Nanobody variants against UPF0102 protein tll1737

Target, UPF0102 protein tll1737 from Cyanophyceae: MRHVGDRGEAVVAAWLQTQQCQILAQNWSCPWGELDIIACDPGGVVLFVEVKTRGSYNWDRDGLDAISPSKQRKLILAAQAFLESQPQWQEHPCRFDVALVRHQRGAYHLHHYLAQAFTLDSIK

Starting nanobody, numbered sequentially along the chain: QLQLVESGGGLVQAGGSMRLSCAASGSLSGLPSGWHRQAPGKQRELVAAIFGDFTYYDDSVKGRFTISRDNTKNTVYLQMNSLKVEDTAVYYCARPDASSAGGAYWGQGTQVTVSS

Co-folded model of the target and the binder:
Amino acid sequence: MRHVGDRGEAVVAAWLQTQQCQILAQNWSCPWGELDIIACDPGGVVLFVEVKTRGSYNWDRDGLDAISPSKQRKLILAAQAFLESQPQWQEHPCRFDVALVRHQRGAYHLHHYLAQAFTLDSIK
Amino acid sequence: QLQLVESGGGLVQAGGSMRLSCAASGSLSGLPSGWHRQAPGKQRELVAAIFGDFTYYDDSVKGRFTISRDNTKNTVYLQMNSLKVEDTAVYYCARPDASSAGGAYWGQGTQVTVSS
């Protein structure tokens, strides 16, 4: 179950909307994996956002929470499946972002947003 | 409806090789295809996937398994080398159902048994 992750995802989705992004889907899944948030920014870029939530006692791991190459490949496969299912978005540029959420005393805050955290070229 | 039919499974000694095939009743172009496996009492897990030139392998099979496809035959292959007893499972091929969010087409499965 992903109750803690769901609260972090809600914070990120709300923040993206304040950045004038349109939320296309949340928790989209297929046989290859799952996409936390799919959005489109005002410039028409499709954003595949992975949300990572940490409690305050995990501060020493901030900035070291890179997504493994194996996980990056799964995210790319899931994104390709999404784009194939949604022809209206297929011609849009896309990007993979990471949002780091801090959970402290029942409150969730966006700690850091990493635009273009990885690319297809970076995992070859 | 798209149909997927696996073949090529069977009994093999550890260290041996085996090639699985997944024939599709329709075109494989434009969608990812993949292999999953399920050992008794375990959840089905993604083993390998392919979309165009992009491939994915689970860490437990990297360097030993190779996925490939032949679009003229609408067939996806899984070449399994250096097989281990831990590779014993039913192997399923799958691809996303583009008409159904989160849905998939699955084959019936083919048993692979690796003996020591």

All structures and outcomes were computed rather than measured, with effects on binding predicted from modelled interfaces.

1. P32W ranked worse than the starting design. Binder Pro32, in CDR1, had rested against the target's Trp32, and with tryptophan in its place the complex could not be modelled reliably. The large indole may have needed more room than the site offered. The starting sequence remained the working design.

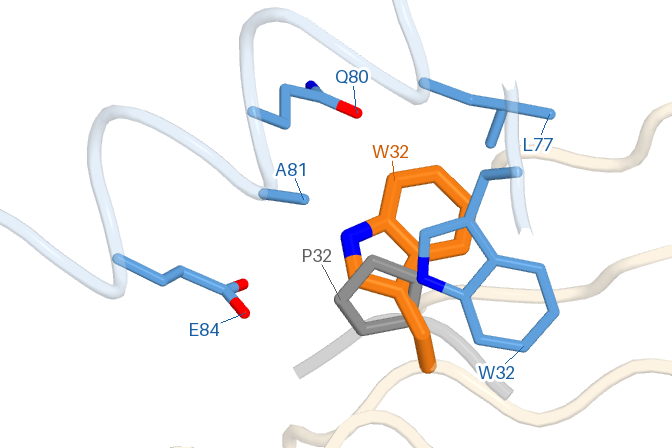
P32W, with the old side chain in gray, the new one in orange, and target Trp32, Leu77, Gln80, Ala81 and Glu84 in blue. Throughout, dashed lines are the polar contacts of just the one model drawn; the discussion ignores those that don't recur across predictions.

2. P96S ranked far better than the working design. In CDR3, Pro96 had made a nonpolar contact with target Trp32, whereas serine formed a hydrogen bond to it. A small polar partner for the tryptophan apparently outweighed both that packing and a lost contact between binder Ala49 and target Leu77. P96S was carried forward.

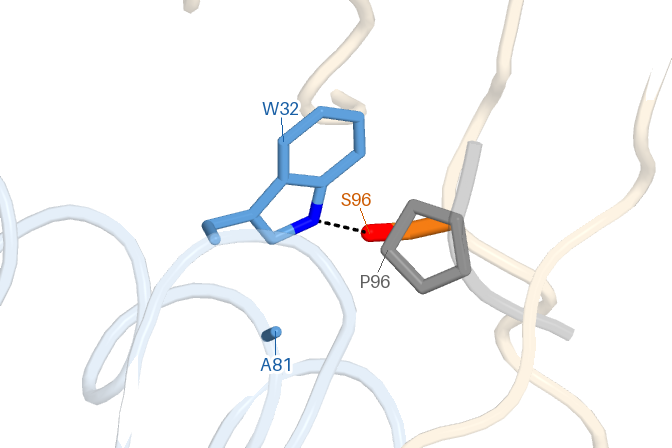
P96S beside target Trp32 and Ala81.

3. G34S was predicted to be strongly deleterious. Gly34 in CDR1 had only grazed target Trp32, while serine packed against it and formed a hydrogen bond. Binder Ser96 also gained packing on Trp32, and Ala49 regained target Leu77. However, binder His36 lost its hydrogen bond to the target Pro31 backbone, and both His36 and Ala49 lost contact with Trp32. Even a small side chain seemed to disturb the fit around the indole.

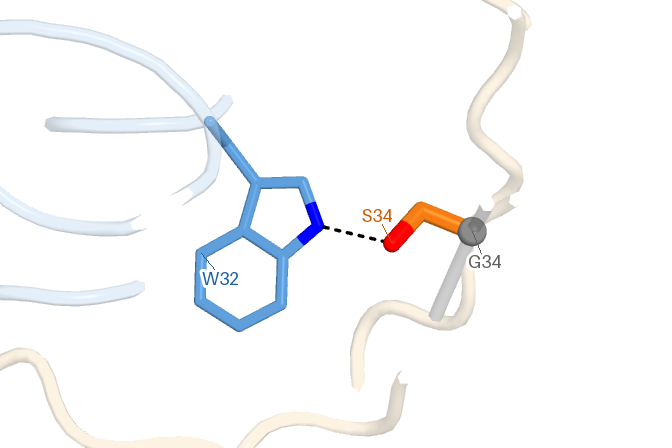
G34S next to target Trp32.

4. With F54E, the design ranked far lower. Phe54 in CDR2 had lain against target Arg73, Ile76, Leu77, Leu120 and Ile123, whereas glutamate made only a marginal contact with Gln80. The carboxylate formed no salt bridge with Arg73 and was probably a poor match for this largely hydrophobic patch.

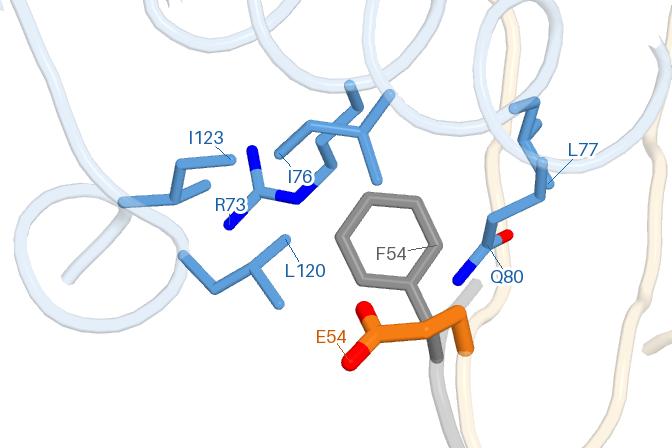
F54E with target Arg73, Ile76, Leu77, Gln80, Leu120 and Ile123.

5. A101G was predicted to be neutral and was not kept. Ala101 in CDR3 had skimmed target Trp28, Ser85 and Gln86, and glycine was similarly peripheral to Trp28, Ser29 and Ser85. The methyl group appeared to contribute little.

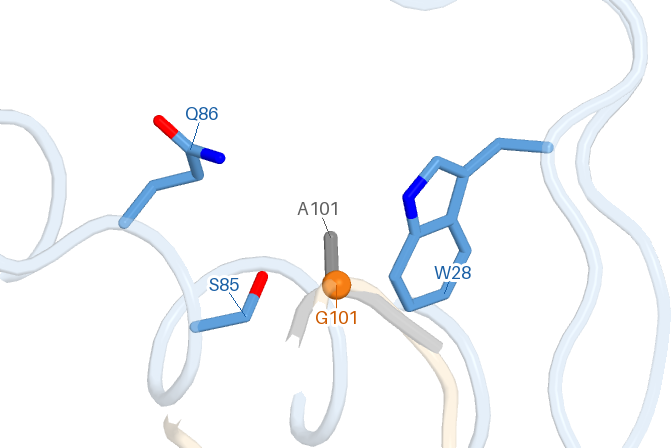
A101G near target Trp28, Ser85 and Gln86.

6. Y57F ranked about level with the working design, which stayed unchanged. Either ring at this CDR2 position only brushed target Ser70, suggesting that the tyrosine hydroxyl had no important role at the interface.

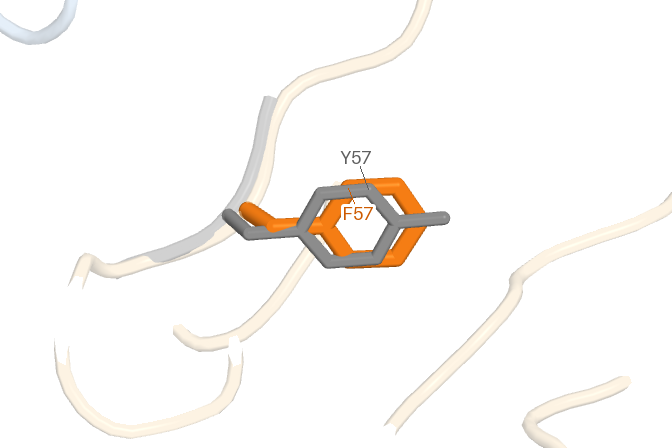
Y57F, with no target residue close enough to be drawn.

7. P32Y underperformed by a wide margin in silico. Replacing the compact proline that lay against target Trp32 again left no dependable model of the complex. Together with P32W, this suggested that binder position 32 could not accommodate a large aromatic ring.

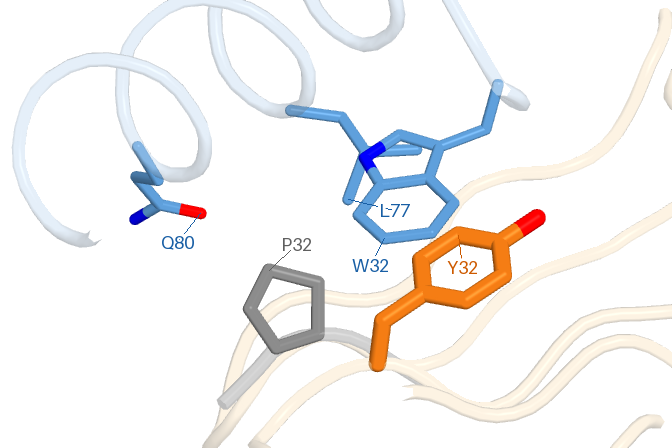
P32Y with target Trp32, Leu77 and Gln80.

8. A98F ranked lower. Ala98 in CDR3 had scarcely reached target Glu84 and Ser85, while phenylalanine packed against Glu84. Covering a carboxylate with a nonpolar ring can restrict its access to water, which may have cost more than the new contact returned.

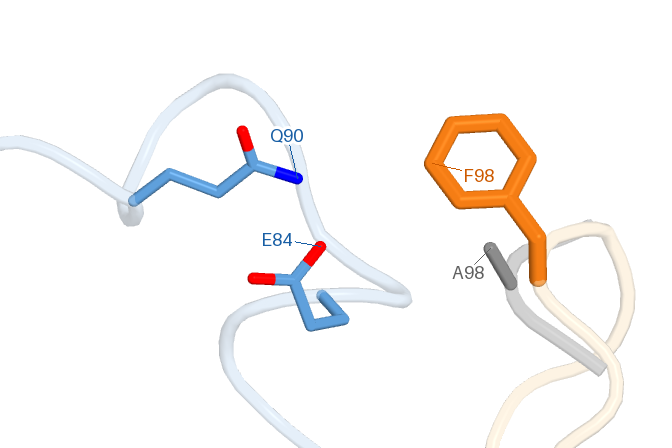
A98F with target Glu84 and Gln90.

9. Y56D was predicted to be very harmful. Tyr56 in CDR2 had spanned target Ser70, Arg73, Lys74 and Leu77. Aspartate formed salt bridges with Arg73 and Lys74 but kept packing only against Arg73, and the backbone hydrogen bond from binder Thr55 to that arginine disappeared. Complementary charge apparently could not replace the ring's broad contact and the neighboring hydrogen bond.

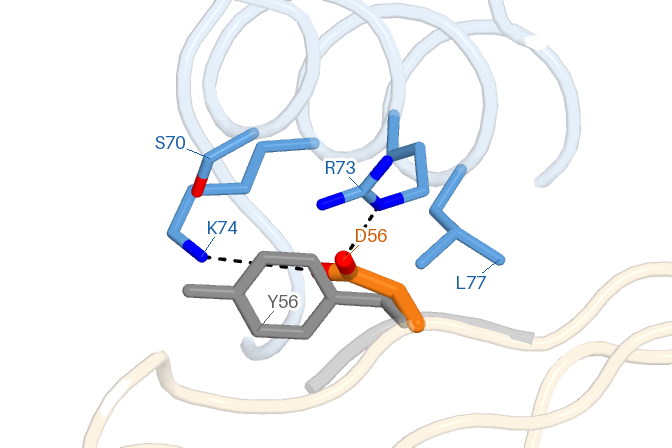
Y56D among target Ser70, Arg73, Lys74 and Leu77.

10. The A104V design ranked far worse. Both alanine and valine at this CDR3 position sat against target Pro31, and binder Ala94 gained a contact with target Trp32. These contacts did not explain the drop, although a branched side chain may have been awkward to fit here.

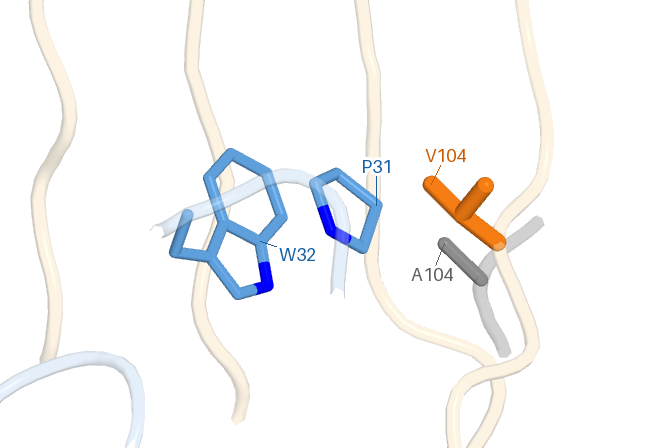
A104V beside target Pro31 and Trp32.

11. G102Y underperformed the working design in silico. Gly102 in CDR3 had lightly touched target Trp28, Ser29, Cys30 and Pro31, while tyrosine found no consistent partner on the target. The mutation may have restricted a loop conformation available to glycine without adding anything to the interface.

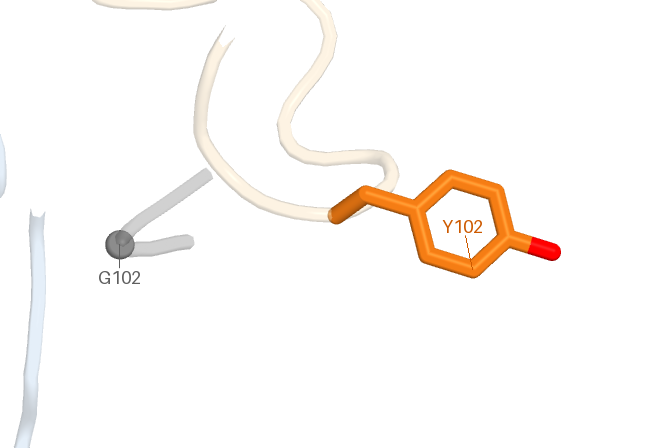
G102Y, with the old binder laid onto the new pose and no target residue close enough to be drawn.

12. A49I ranked far lower. Ala49 in CDR2 had contacted target Trp32, and the isoleucine variant could not be placed on the target with confidence. Crowding beside the indole was a plausible cause, since isoleucine is much bulkier than alanine.

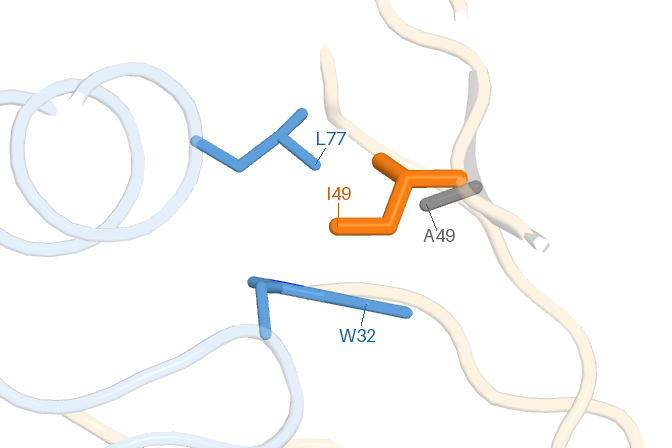
A49I laid onto the earlier design's pose, with target Trp32 and Leu77.

13. G34I was predicted to be highly deleterious. Binder Gly34 had sat at the edge of target Trp32, and isoleucine yielded no trustworthy binding arrangement. Since both a small polar residue and a larger hydrophobic one had ranked far worse, the value of glycine probably lay in the space it left or the backbone shape it allowed.

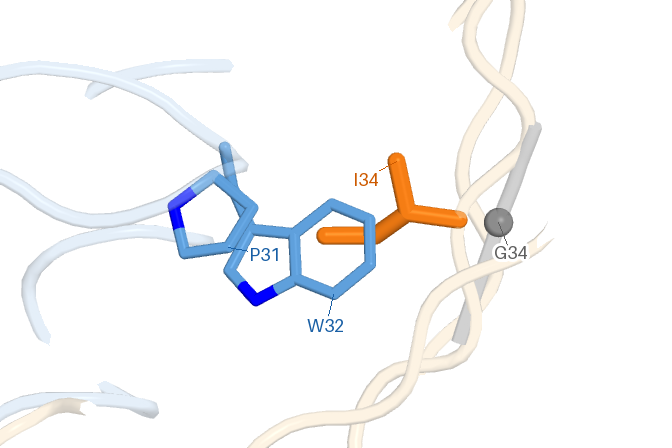
G34I laid onto the earlier design's pose, with target Pro31 and Trp32.

14. F54V outperformed the working design in silico. Valine kept the CDR2 contacts with target Arg73 and Ile76 but gave up Leu77, Leu120 and Ile123. Elsewhere, binder Pro32 gained target Gln80, and binder Tyr56 lost Leu77. Unlike glutamate, valine preserved the position's hydrophobic character, and its smaller size may have let the nanobody settle more comfortably against the helix. The working design became P96S+F54V.

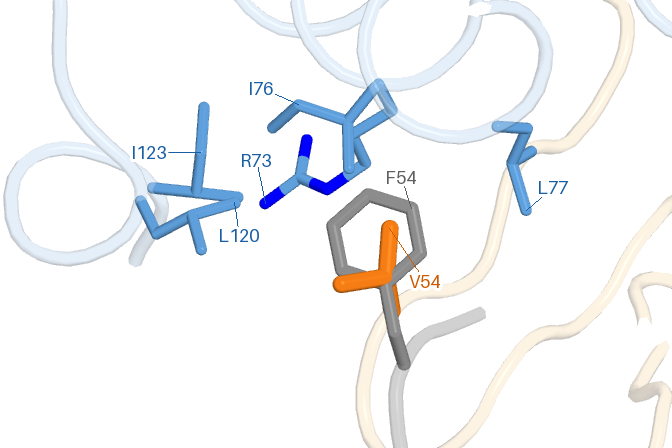
F54V with target Arg73, Ile76, Leu77, Leu120 and Ile123.

15. A49I, now made alongside Val54, ranked far worse than the new working design. Alanine had still been resting on target Trp32, and isoleucine once more left the complex poorly defined. Shrinking binder position 54 had apparently made no extra room at position 49.

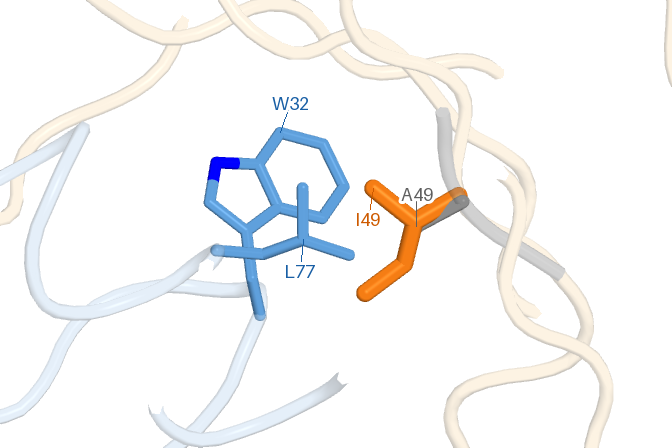
A49I beside target Trp32 and Leu77.

16. P32V was predicted to be beneficial. Valine retained proline's contacts with target Trp32 and Gln80 and added a backbone hydrogen bond to Glu84. Binder Ser96 also gained a hydrogen bond to Glu84. Proline lacks a backbone NH, so valine likely helped by supplying that donor without the bulk of tryptophan or tyrosine. The working design became P96S+F54V+P32V.

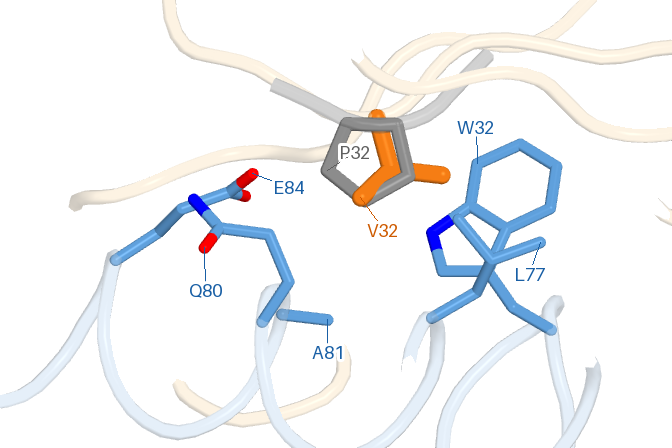
P32V with target Trp32, Leu77, Gln80, Ala81 and Glu84.

17. Y56R ranked worse. Binder Tyr56 had lain against target Ser70 and Lys74. Arginine contacted Lys74 and Leu77 and hydrogen-bonded to the target Trp32 backbone, but brought its positive charge close to Lys74. Binder Gly30 gained a backbone hydrogen bond to target Gln80, while binder Ala104 lost target Pro31. Repulsion and the loss of the ring's packing may have outweighed the new bonds.

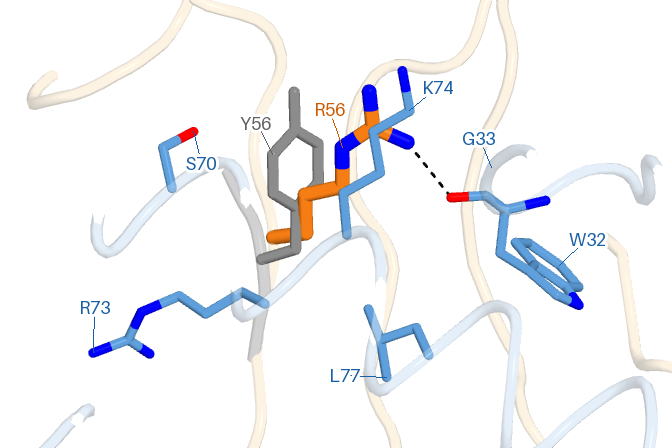
Y56R with target Trp32, Gly33, Ser70, Arg73, Lys74 and Leu77.

18. L31Y was predicted to be harmless but offered no gain, and it was not kept. Leucine and tyrosine at this CDR1 position both leaned on target Glu84, suggesting some tolerance for side-chain shape.

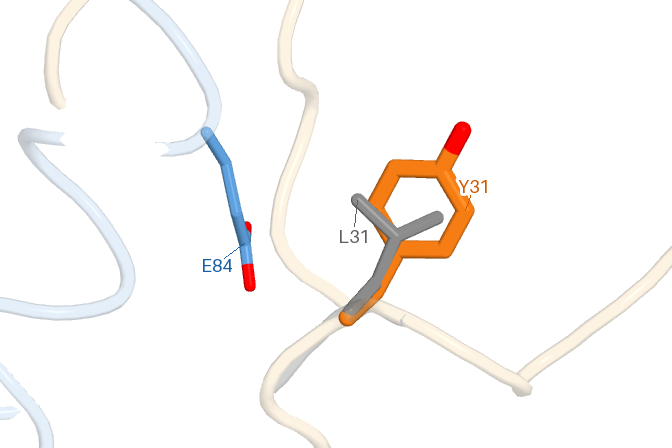
L31Y next to target Glu84.

The best design overall carried P32V+F54V+P96S and ranked far better than the start, with a confidently predicted interface.

Final sequence: QLQLVESGGGLVQAGGSMRLSCAASGSLSGLVSGWHRQAPGKQRELVAAIFGDVTYYDDSVKGRFTISRDNTKNTVYLQMNSLKVEDTAVYYCARSDASSAGGAYWGQGTQVTVSS

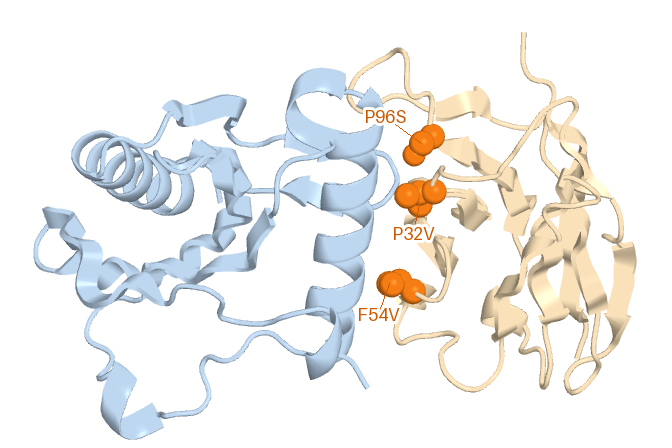
The final complex, with the target in pale blue, the binder in pale orange, and the side chains changed by P32V+F54V+P96S as orange spheres.

The predictions favored a binder that fitted closely around the target's Pro31 and Trp32 loop. In the final model, binder Val32, His36, Leu46, Ala49 and Ala94 surrounded Trp32, while His36, Ala104 and Trp106 met Pro31, with His36 also hydrogen-bonding to its backbone. The largest gain came from a small hydroxyl side chain at binder position 96, which ultimately bonded to both Trp32 and Glu84. Position 32 did best with a compact hydrophobic residue that had a free backbone NH, and Gly34, Ala49 and Ala104 were best left small.

Along the target helix, the predictions favored a modest hydrophobic side chain at binder position 54 against Arg73, Ile76 and Leu77, and tyrosine at 56 against Ser70 and Lys74. Binder Phe51 rested on Gln80, and the Thr55 backbone bonded to Arg73. Positions 31, 57 and 101 tolerated the mutations tried. The predictions disfavored large aromatics at binder positions 32, 98 and 102, a negative charge at 54, and either charge at 56. New hydrogen bonds or salt bridges did not rescue designs that lost the existing bonds from His36 or Thr55.